The surface that the nanobody covered on its target, a GLPGLI family protein from an uncultured Flavobacterium, consisted of an exposed strand edge and its neighboring loops. It offered backbone groups for hydrogen bonding, flanked by hydrophobic and charged side chains.

Target sequence: MKKHLIILFFSIYSFSQKSGEIFYHIKIENDTTIKNNSIKKILNSAVKGSDYLVFSLKFNDSISKFELLDFMEINESKDVEIALSWCNYINPIYMNSFLKKIFFFTENKYGMFKKNEFLVIKEYYNDWLIYNESKIINGFTCYKSEYTLKSINRKGKEVKRIVTAWFCPELPYSFGPNGYCGLPGLILELQDKNITYGVKKIEFKKNNIEIPESTKKIEFNEYENILKQRILNQKTKVEDKKQN

Starting nanobody: QVQLVESGGGLVQAGGSLRLSCAASGRTSNIVAMGWFRQAPGKEREIVGAIYYSSNAKYYADSVRGRVTISRDYAQNTVYLQMNSLKPEDTAVYYCAAETPRNAPPPGFWGNPDYWGQGTQVTVSS

This is the structural model for those sequences.
Amino acid sequence: MKKHLIILFFSIYSFSQKSGEIFYHIKIENDTTIKNNSIKKILNSAVKGSDYLVFSLKFNDSISKFELLDFMEINESKDVEIALSWCNYINPIYMNSFLKKIFFFTENKYGMFKKNEFLVIKEYYNDWLIYNESKIINGFTCYKSEYTLKSINRKGKEVKRIVTAWFCPELPYSFGPNGYCGLPGLILELQDKNITYGVKKIEFKKNNIEIPESTKKIEFNEYENILKQRILNQKTKVEDKKQN
Amino acid sequence: QVQLVESGGGLVQAGGSLRLSCAASGRTSNIVAMGWFRQAPGKEREIVGAIYYSSNAKYYADSVRGRVTISRDYAQNTVYLQMNSLKPEDTAVYYCAAETPRNAPPPGFWGNPDYWGQGTQVTVSS
């Protein structure tokens, strides 16, 4: 008889610590379906740069902070910068599991925003699908889950992709790498396209984490609309200069 | 302390759809998950799917995956089971059930939700 998995919270009974830090490493793999030579070069750099990336997720019962660990070599490597862009890492990401909200500041990248111009607020991922598959990661039993991300391509058509995560109910904190969250346990492994986050190390210790304050808060949808408008305005200025 | 009332069962033709509802009342603040179970004649009761209250994460049994959806109305304390592309083998009594947390040593409650509804019959004709 197949196991009927009833997902239980009983694992929290053996865990007395309420805070800690997960260190993630990433792997960016080549994607042979990419035919554009310029994109291939960017991907090759991202693959190389990803070898140097280690991220920290500090957490307590209600709040986490995900950020890149800072090394001097990282600041001087173009491959690392391209790897960070490939995985869409801009700034530290804060998660509040009680409010079910994700927070990050805008950054002055590509000239579309000023540093800290807005504190962007995004909703928790709330439509994970849990499967009856399990495996051991770093000594913990983890369960497979999937999230369907929907987006609109340049032609206005909806496209979907699957993010796969392995979460640990024994660590009952709804956090994960790079803003992925919303499972009933810490995400110890996550794959999004050709990007895989894996646990390097877990430490249990006290943390002081606070969500940053700002008078200029915007919702993620508004952030995306502002970005689109500013990109369009940049294009118009370039076209006007060519005509003059 | 918690009462669960199912509704929405009935007779439907193969290929059809049906939506079951489970309304929870009483001391519902301790509920951490709601599940749908079914029992066909002569078979053991089996899980159909579950929804976790804090995360909204969902589980579906392999036999129904892709054909059912669980959703929740937070204001009404109600959980729904939408069933599509129904097959005669989906014929069963469907139960909703609620889980509450356990604080003690490893429990004997594996597969034993704390609260059950009385069930609603679903019959899928060929």

Residues are numbered sequentially along each chain, not by an antibody scheme. At the start, the binder's CDR2 loop lay along target residues Asn126 to Asn132, while its framework residues Tyr60 and Arg65 rested on target Leu129 and Tyr131, respectively.

All structures and binding effects described here were computed, not measured. Each variant was made from the template, the best design so far, and its swaps were kept only if it ranked higher.

## Variant 1

Ser54Asp + Thr100Leu replaced a CDR2 serine that hydrogen-bonded to target Lys100 and a CDR3 threonine with no lasting target contact. Predicted binding was improved, and both swaps entered the template. Asp54 formed a salt bridge with target Lys100, whereas Leu100 found no regular partner. Charge pairing was a plausible cause, although neither swap was tested alone.

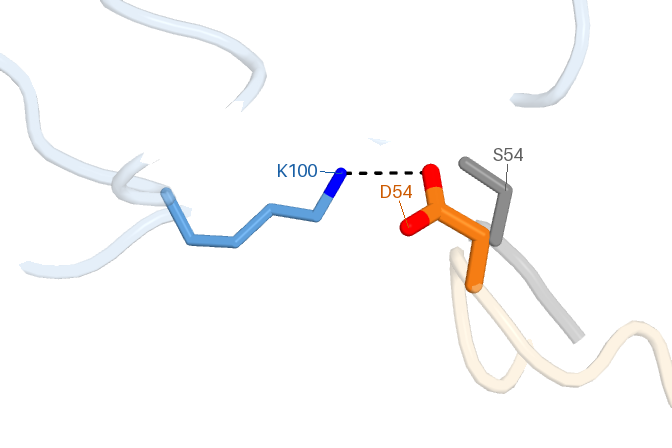
Ser54Asp beside target Lys100, with the old side chain in gray, the new one in orange and target residues in blue. Only one of the repeated predictions is pictured each time, with dashes for its possible hydrogen bonds; the description keeps to bonds found in a majority of the models.

## Variant 2

Tyr52Leu + Tyr59Val exchanged two CDR2 aromatics. Tyr52 had lain against target Ile130 and Pro184, and Tyr59 against target Ile130, Tyr131 and Asn132. The variant ranked lower. Leu52 only grazed Pro184, Val59 kept just Ile130, and the binder shifted, losing CDR3 contacts with target Tyr143. The smaller side chains probably could not cover the same surface as the rings.

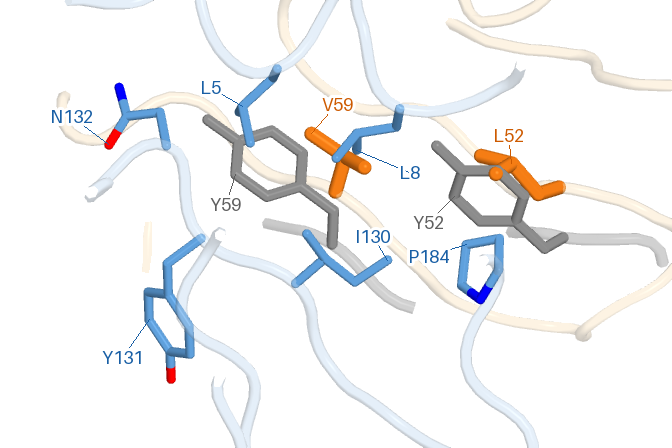
Tyr52Leu + Tyr59Val, with target Ile130, Tyr131, Asn132 and Pro184.

## Variant 3

Pro106Lys + Phe109Tyr altered CDR3, where the proline had touched target Phe9 and the phenylalanine target Tyr143. The pair was favored by the calculation and carried forward. Lys106 merely brushed Tyr143, and Tyr109 made no persistent contact, so the contacts did not explain the gain.

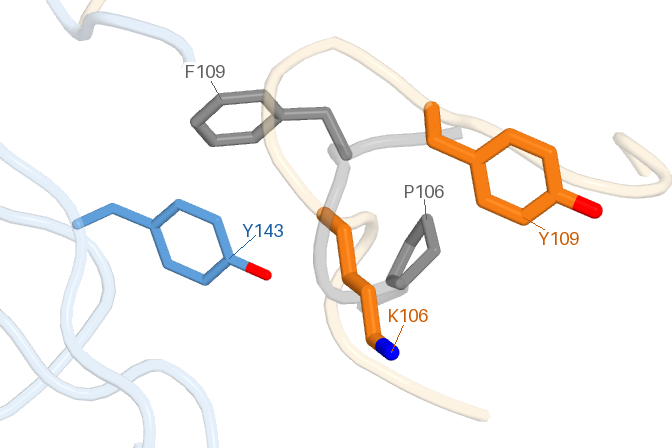
Pro106Lys + Phe109Tyr near target Tyr143, with the old binder overlaid on the new pose.

## Variant 4

Ser55Ala removed a hydroxyl from a CDR2 residue in faint contact with target Asn126, Gly182, Leu183 and Pro184. This swap was expected to enhance affinity, and the variant became the template.

Ala55 nestled against target Tyr124, Asn126 and Gly182, and its backbone hydrogen-bonded to that of target Asp127. A methyl group is easier to bury than an unpaired hydroxyl, which may have let the loop settle closer. Binder Asp54 traded its salt bridge for packing against target Ser174 and Pro184. Binder Asn56 lost its hydrogen bond to target Asn126, while binder Gly108 gained a backbone hydrogen bond to target Asn132.

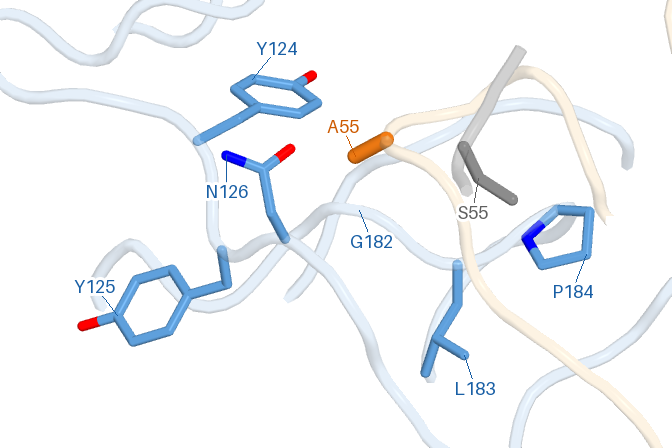
Ser55Ala among target Tyr124, Asn126, Gly182, Leu183 and Pro184.

## Variant 5

Ala57Pro + Pro107Phe changed two residues that rested on target Ile130, with Pro107 also meeting target Tyr143. Predicted binding was greatly reduced. In a shifted pose, Pro57 touched target Trp128, Ile130, Leu183 and Pro184, while Phe107 lay on target Pro169. Constraining CDR2 while enlarging a CDR3 side chain may have disturbed the fit of both loops.

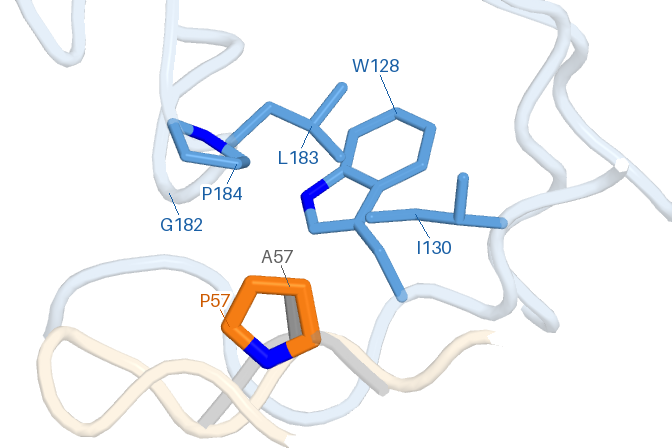
Ala57Pro, with target Trp128, Ile130, Leu183 and Pro184.

## Variant 6

Tyr52Phe + Ala55Asn altered the ring on target Ile130 and Pro184 and the alanine against target Tyr124, Asn126 and Gly182. The calculation strongly disfavored the pair. Phe52 kept its partners, but the binder moved, and Asn55 lay against target Gly182 and Leu183 without the backbone bond to target Asp127. Asparagine was probably too large or polar for the alanine's niche.

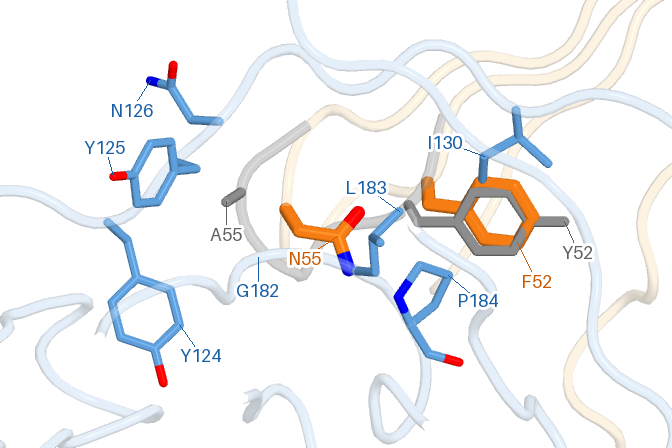
Tyr52Phe + Ala55Asn near target Tyr124, Asn126, Ile130, Gly182 and Pro184.

## Variant 7

Ala104Gly + Gly108Leu replaced a CDR3 alanine touching target Pro169 and the glycine bonded to target Asn132. The variant ranked far lower. Neither new residue held a stable contact, and the pose changed. Losing the methyl group, or the backbone freedom of Gly108, could have reshaped the loop.

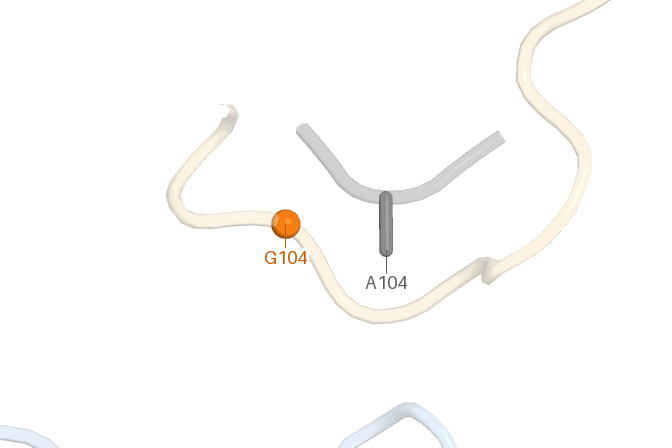
Ala104Gly, with the old binder overlaid on the new pose and no target residue near enough to draw.

## Variant 8

Ala57Leu + Tyr59Ile changed two neighbors of target Ile130, of which the tyrosine also reached target Tyr131 and Asn132. The swaps were predicted to impair binding severely. The binder could not be placed reliably, so crowding at position 57 and lost ring packing at 59 remained conjectures.

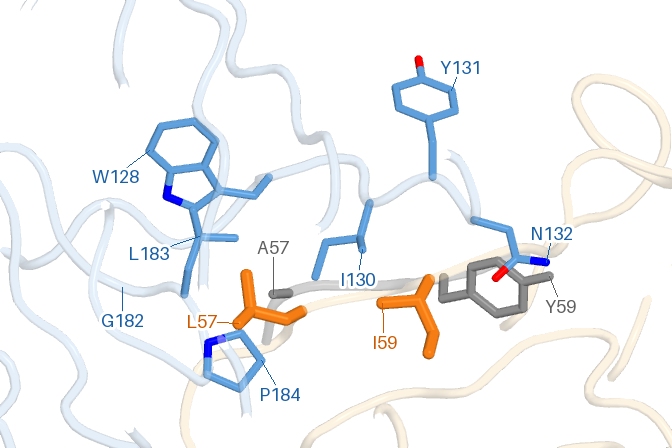
Ala57Leu + Tyr59Ile, with target Trp128, Ile130, Tyr131 and Asn132.

## Variant 9

Ala57Pro, now alone, replaced the alanine on target Ile130. Predicted binding was reduced. Pro57 added contacts with target Leu183 and Pro184, but the binder shifted and its Gly108 lost the bond to target Asn132. Proline's bulk or rigidity apparently cost more than the added packing returned. The steeper fall in variant 5 suggested that Pro107Phe had done further harm there.

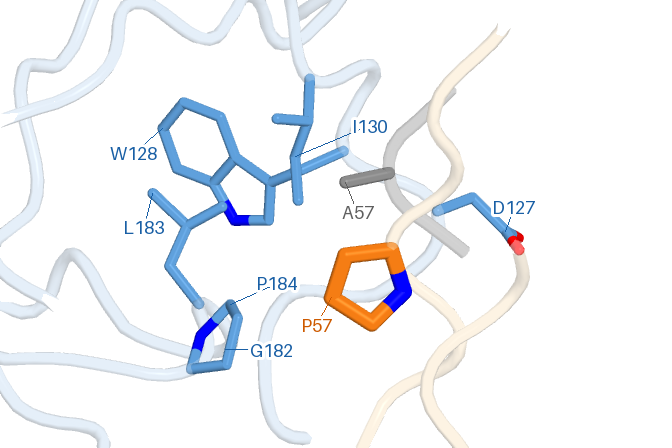
Ala57Pro beside target Asp127, Trp128, Ile130, Leu183 and Pro184.

## Variant 10

Ala55Asn + Gly108Leu enlarged two residues whose backbones bonded to target Asp127 and Asn132, respectively. The combination was expected to reduce affinity sharply. Both bonds disappeared as the binder moved, leaving Asn55 on target Gly182 and Leu183 and Leu108 without a consistent partner. Either position, or both, may have needed a small residue.

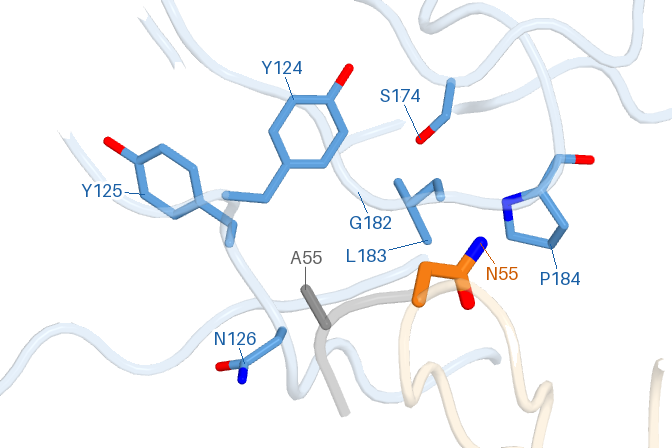
Ala55Asn among target Tyr124, Asn126, Gly182 and Leu183.

## Variant 11

Pro105Val + Gly108Leu replaced a proline that skimmed target Pro169 and the glycine bonded to target Asn132. This variant ranked much lower. In the altered pose, Val105 grazed target Phe15, and Leu108 lay against target Pro169 and Pro184. The new hydrophobic contacts seemed a poor substitute for the template's CDR3 arrangement.

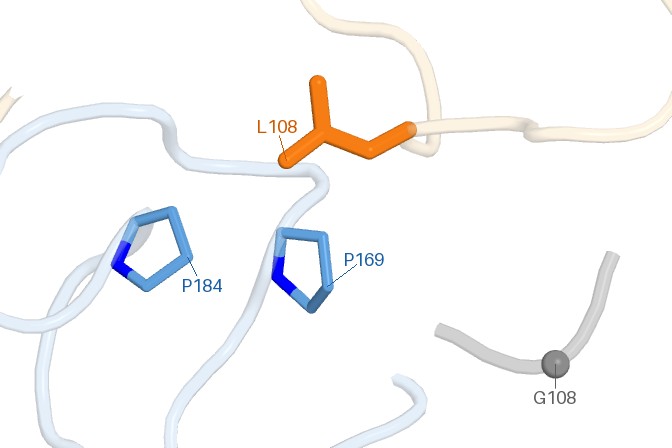
Gly108Leu near target Pro169 and Pro184, with the old binder overlaid on the new pose.

## Variant 12

Tyr52His + Lys106Met changed the ring on target Ile130 and Pro184 and the lysine that, in this template, leaned on target Tyr143. The pair was heavily disfavored by the calculation. The binder shifted, His52 scarcely reached Ile130, and Met106 had no lasting contact. A smaller, more polar ring probably suited this hydrophobic patch poorly, though the methionine may have contributed.

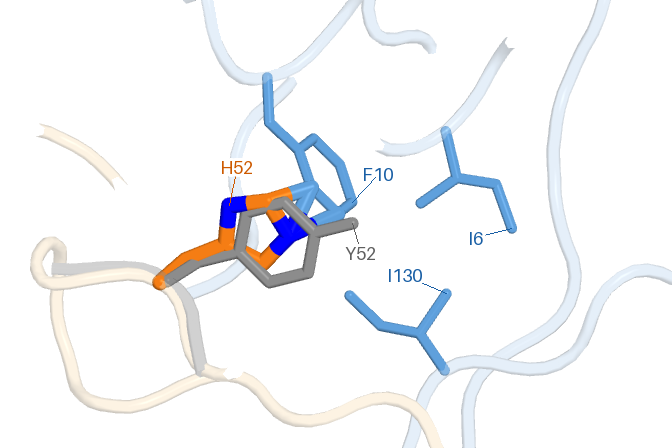
Tyr52His with target Ile6, Phe10 and Ile130, the old binder overlaid on the new pose.

## Variant 13

Tyr52Phe removed only the hydroxyl from the ring against target Ile130 and Pro184. The swap was predicted to impair binding. Phe52 retained both partners, so the contacts left the hydroxyl's apparent value unexplained. The loss was milder than in variant 6, implying an added cost from Ala55Asn there.

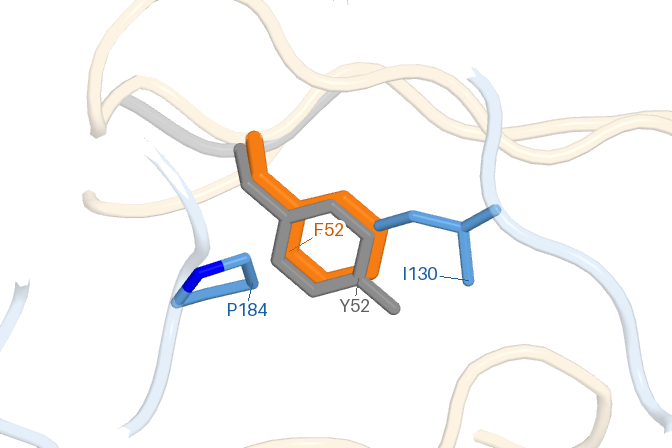
Tyr52Phe beside target Ile130 and Pro184.

## Variant 14

Tyr52Arg + Asp54Asn replaced the tyrosine on target Ile130 and Pro184 and the aspartate on target Ser174 and Pro184. Predicted binding was reduced drastically, and no dependable pose emerged. Placing a charge at a hydrophobic patch was a possible cause, but its effect could not be separated from that of neutralizing Asp54.

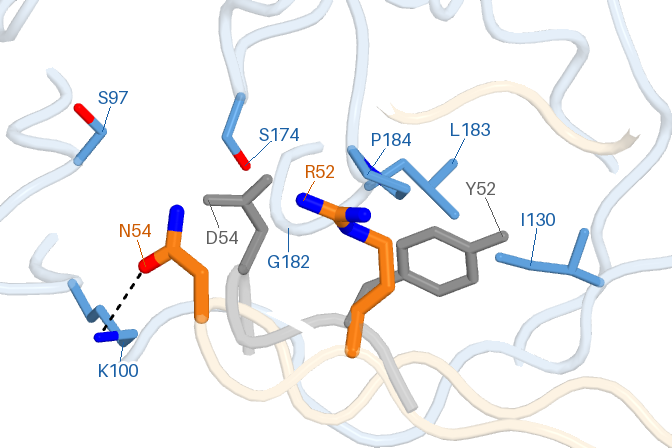
Tyr52Arg + Asp54Asn, with target Lys100, Ile130, Ser174 and Pro184.

## Variant 15

Lys58Ile + Lys106Phe removed two positive charges. Lys58 had formed a salt bridge with target Asp127 and backbone hydrogen bonds with target Trp128 and Ile130, while Lys106 had touched target Tyr143. The variant ranked far lower. Ile58 kept the backbone bonds and Phe106 still met Tyr143, but the salt bridge was gone, which likely explained part of the decline.

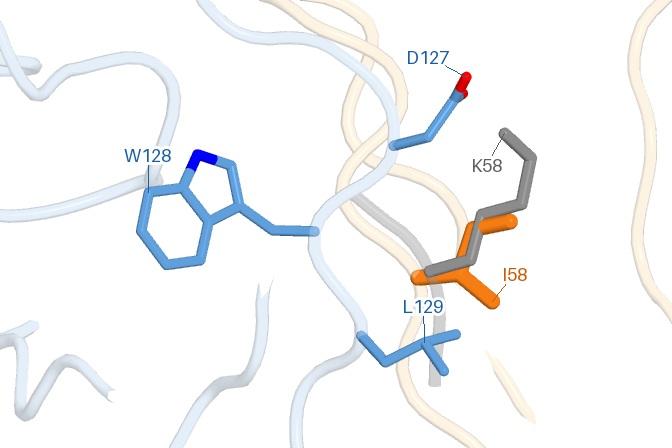
Lys58Ile beside target Asp127, Trp128 and Leu129.

## Variant 16

Lys58Arg + Lys106Pro replaced the same lysines, the partners of target Asp127 and Tyr143. The pair was expected to reduce affinity. Both new residues preserved the local contacts, but as in variant 15, binder Asp54 lost its packing and binder Gly108 its hydrogen bond. The smaller penalty was consistent with a benefit from positive charge at position 58, although position 106 also differed.

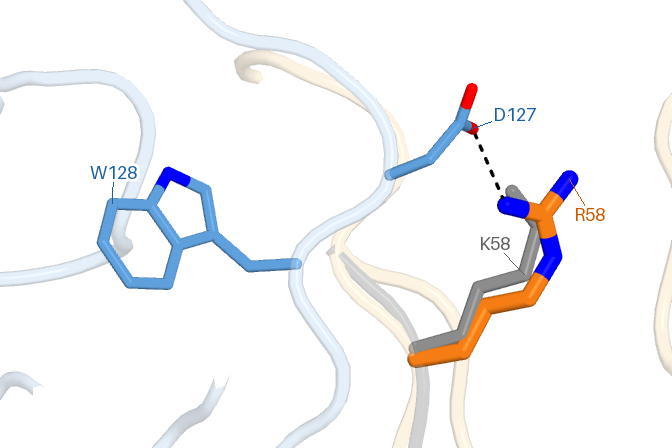
Lys58Arg beside target Asp127 and Trp128.

## The final design

Variant 4 was the best overall, carrying Ser54Asp + Ser55Ala + Thr100Leu + Pro106Lys + Phe109Tyr. It ranked far higher than the starting nanobody, and its interface was predicted with confidence.

Final sequence: QVQLVESGGGLVQAGGSLRLSCAASGRTSNIVAMGWFRQAPGKEREIVGAIYYDANAKYYADSVRGRVTISRDYAQNTVYLQMNSLKPEDTAVYYCAAELPRNAPKPGYWGNPDYWGQGTQVTVSS

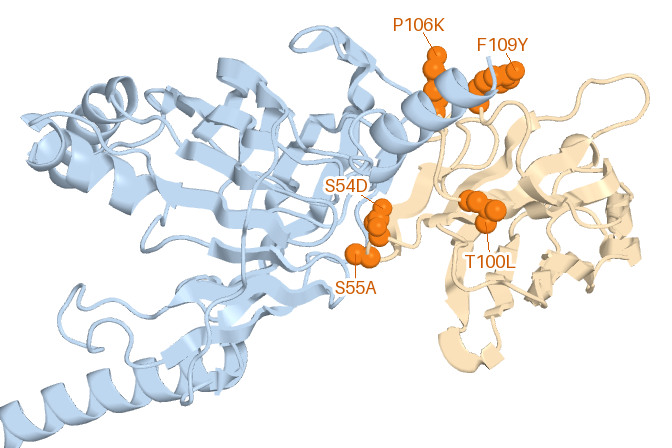
The final complex, with the target in pale blue, the binder in pale orange and side chains that differ from the start as orange spheres.

The predictions favored a binder whose CDR2 backbone paired with target Asp127, Trp128 and Ile130 through positions 55 and 58. The preferred side chains were alanine at 55 and 57 for a close fit, lysine at 58 opposite target Asp127, and tyrosine at 52 and 59 around target Ile130. Binder Asp54 sat against target Ser174 and Pro184; its alternative salt bridge to target Lys100 returned in many lower-ranked variants and was no sign of improvement by itself. In CDR3, the favored arrangement placed Ala104 on target Pro169, Lys106 and Pro107 on target Tyr143, and Gly108 at target Asn132.

Only the preferences at binder positions 52, 55 and 57 rested on single swaps. With that caution, the predictions argued against replacing either CDR2 tyrosine on target Ile130, enlarging residues 55, 57 or 108, removing the charge at 58, or gaining local packing at the expense of the backbone hydrogen bonds.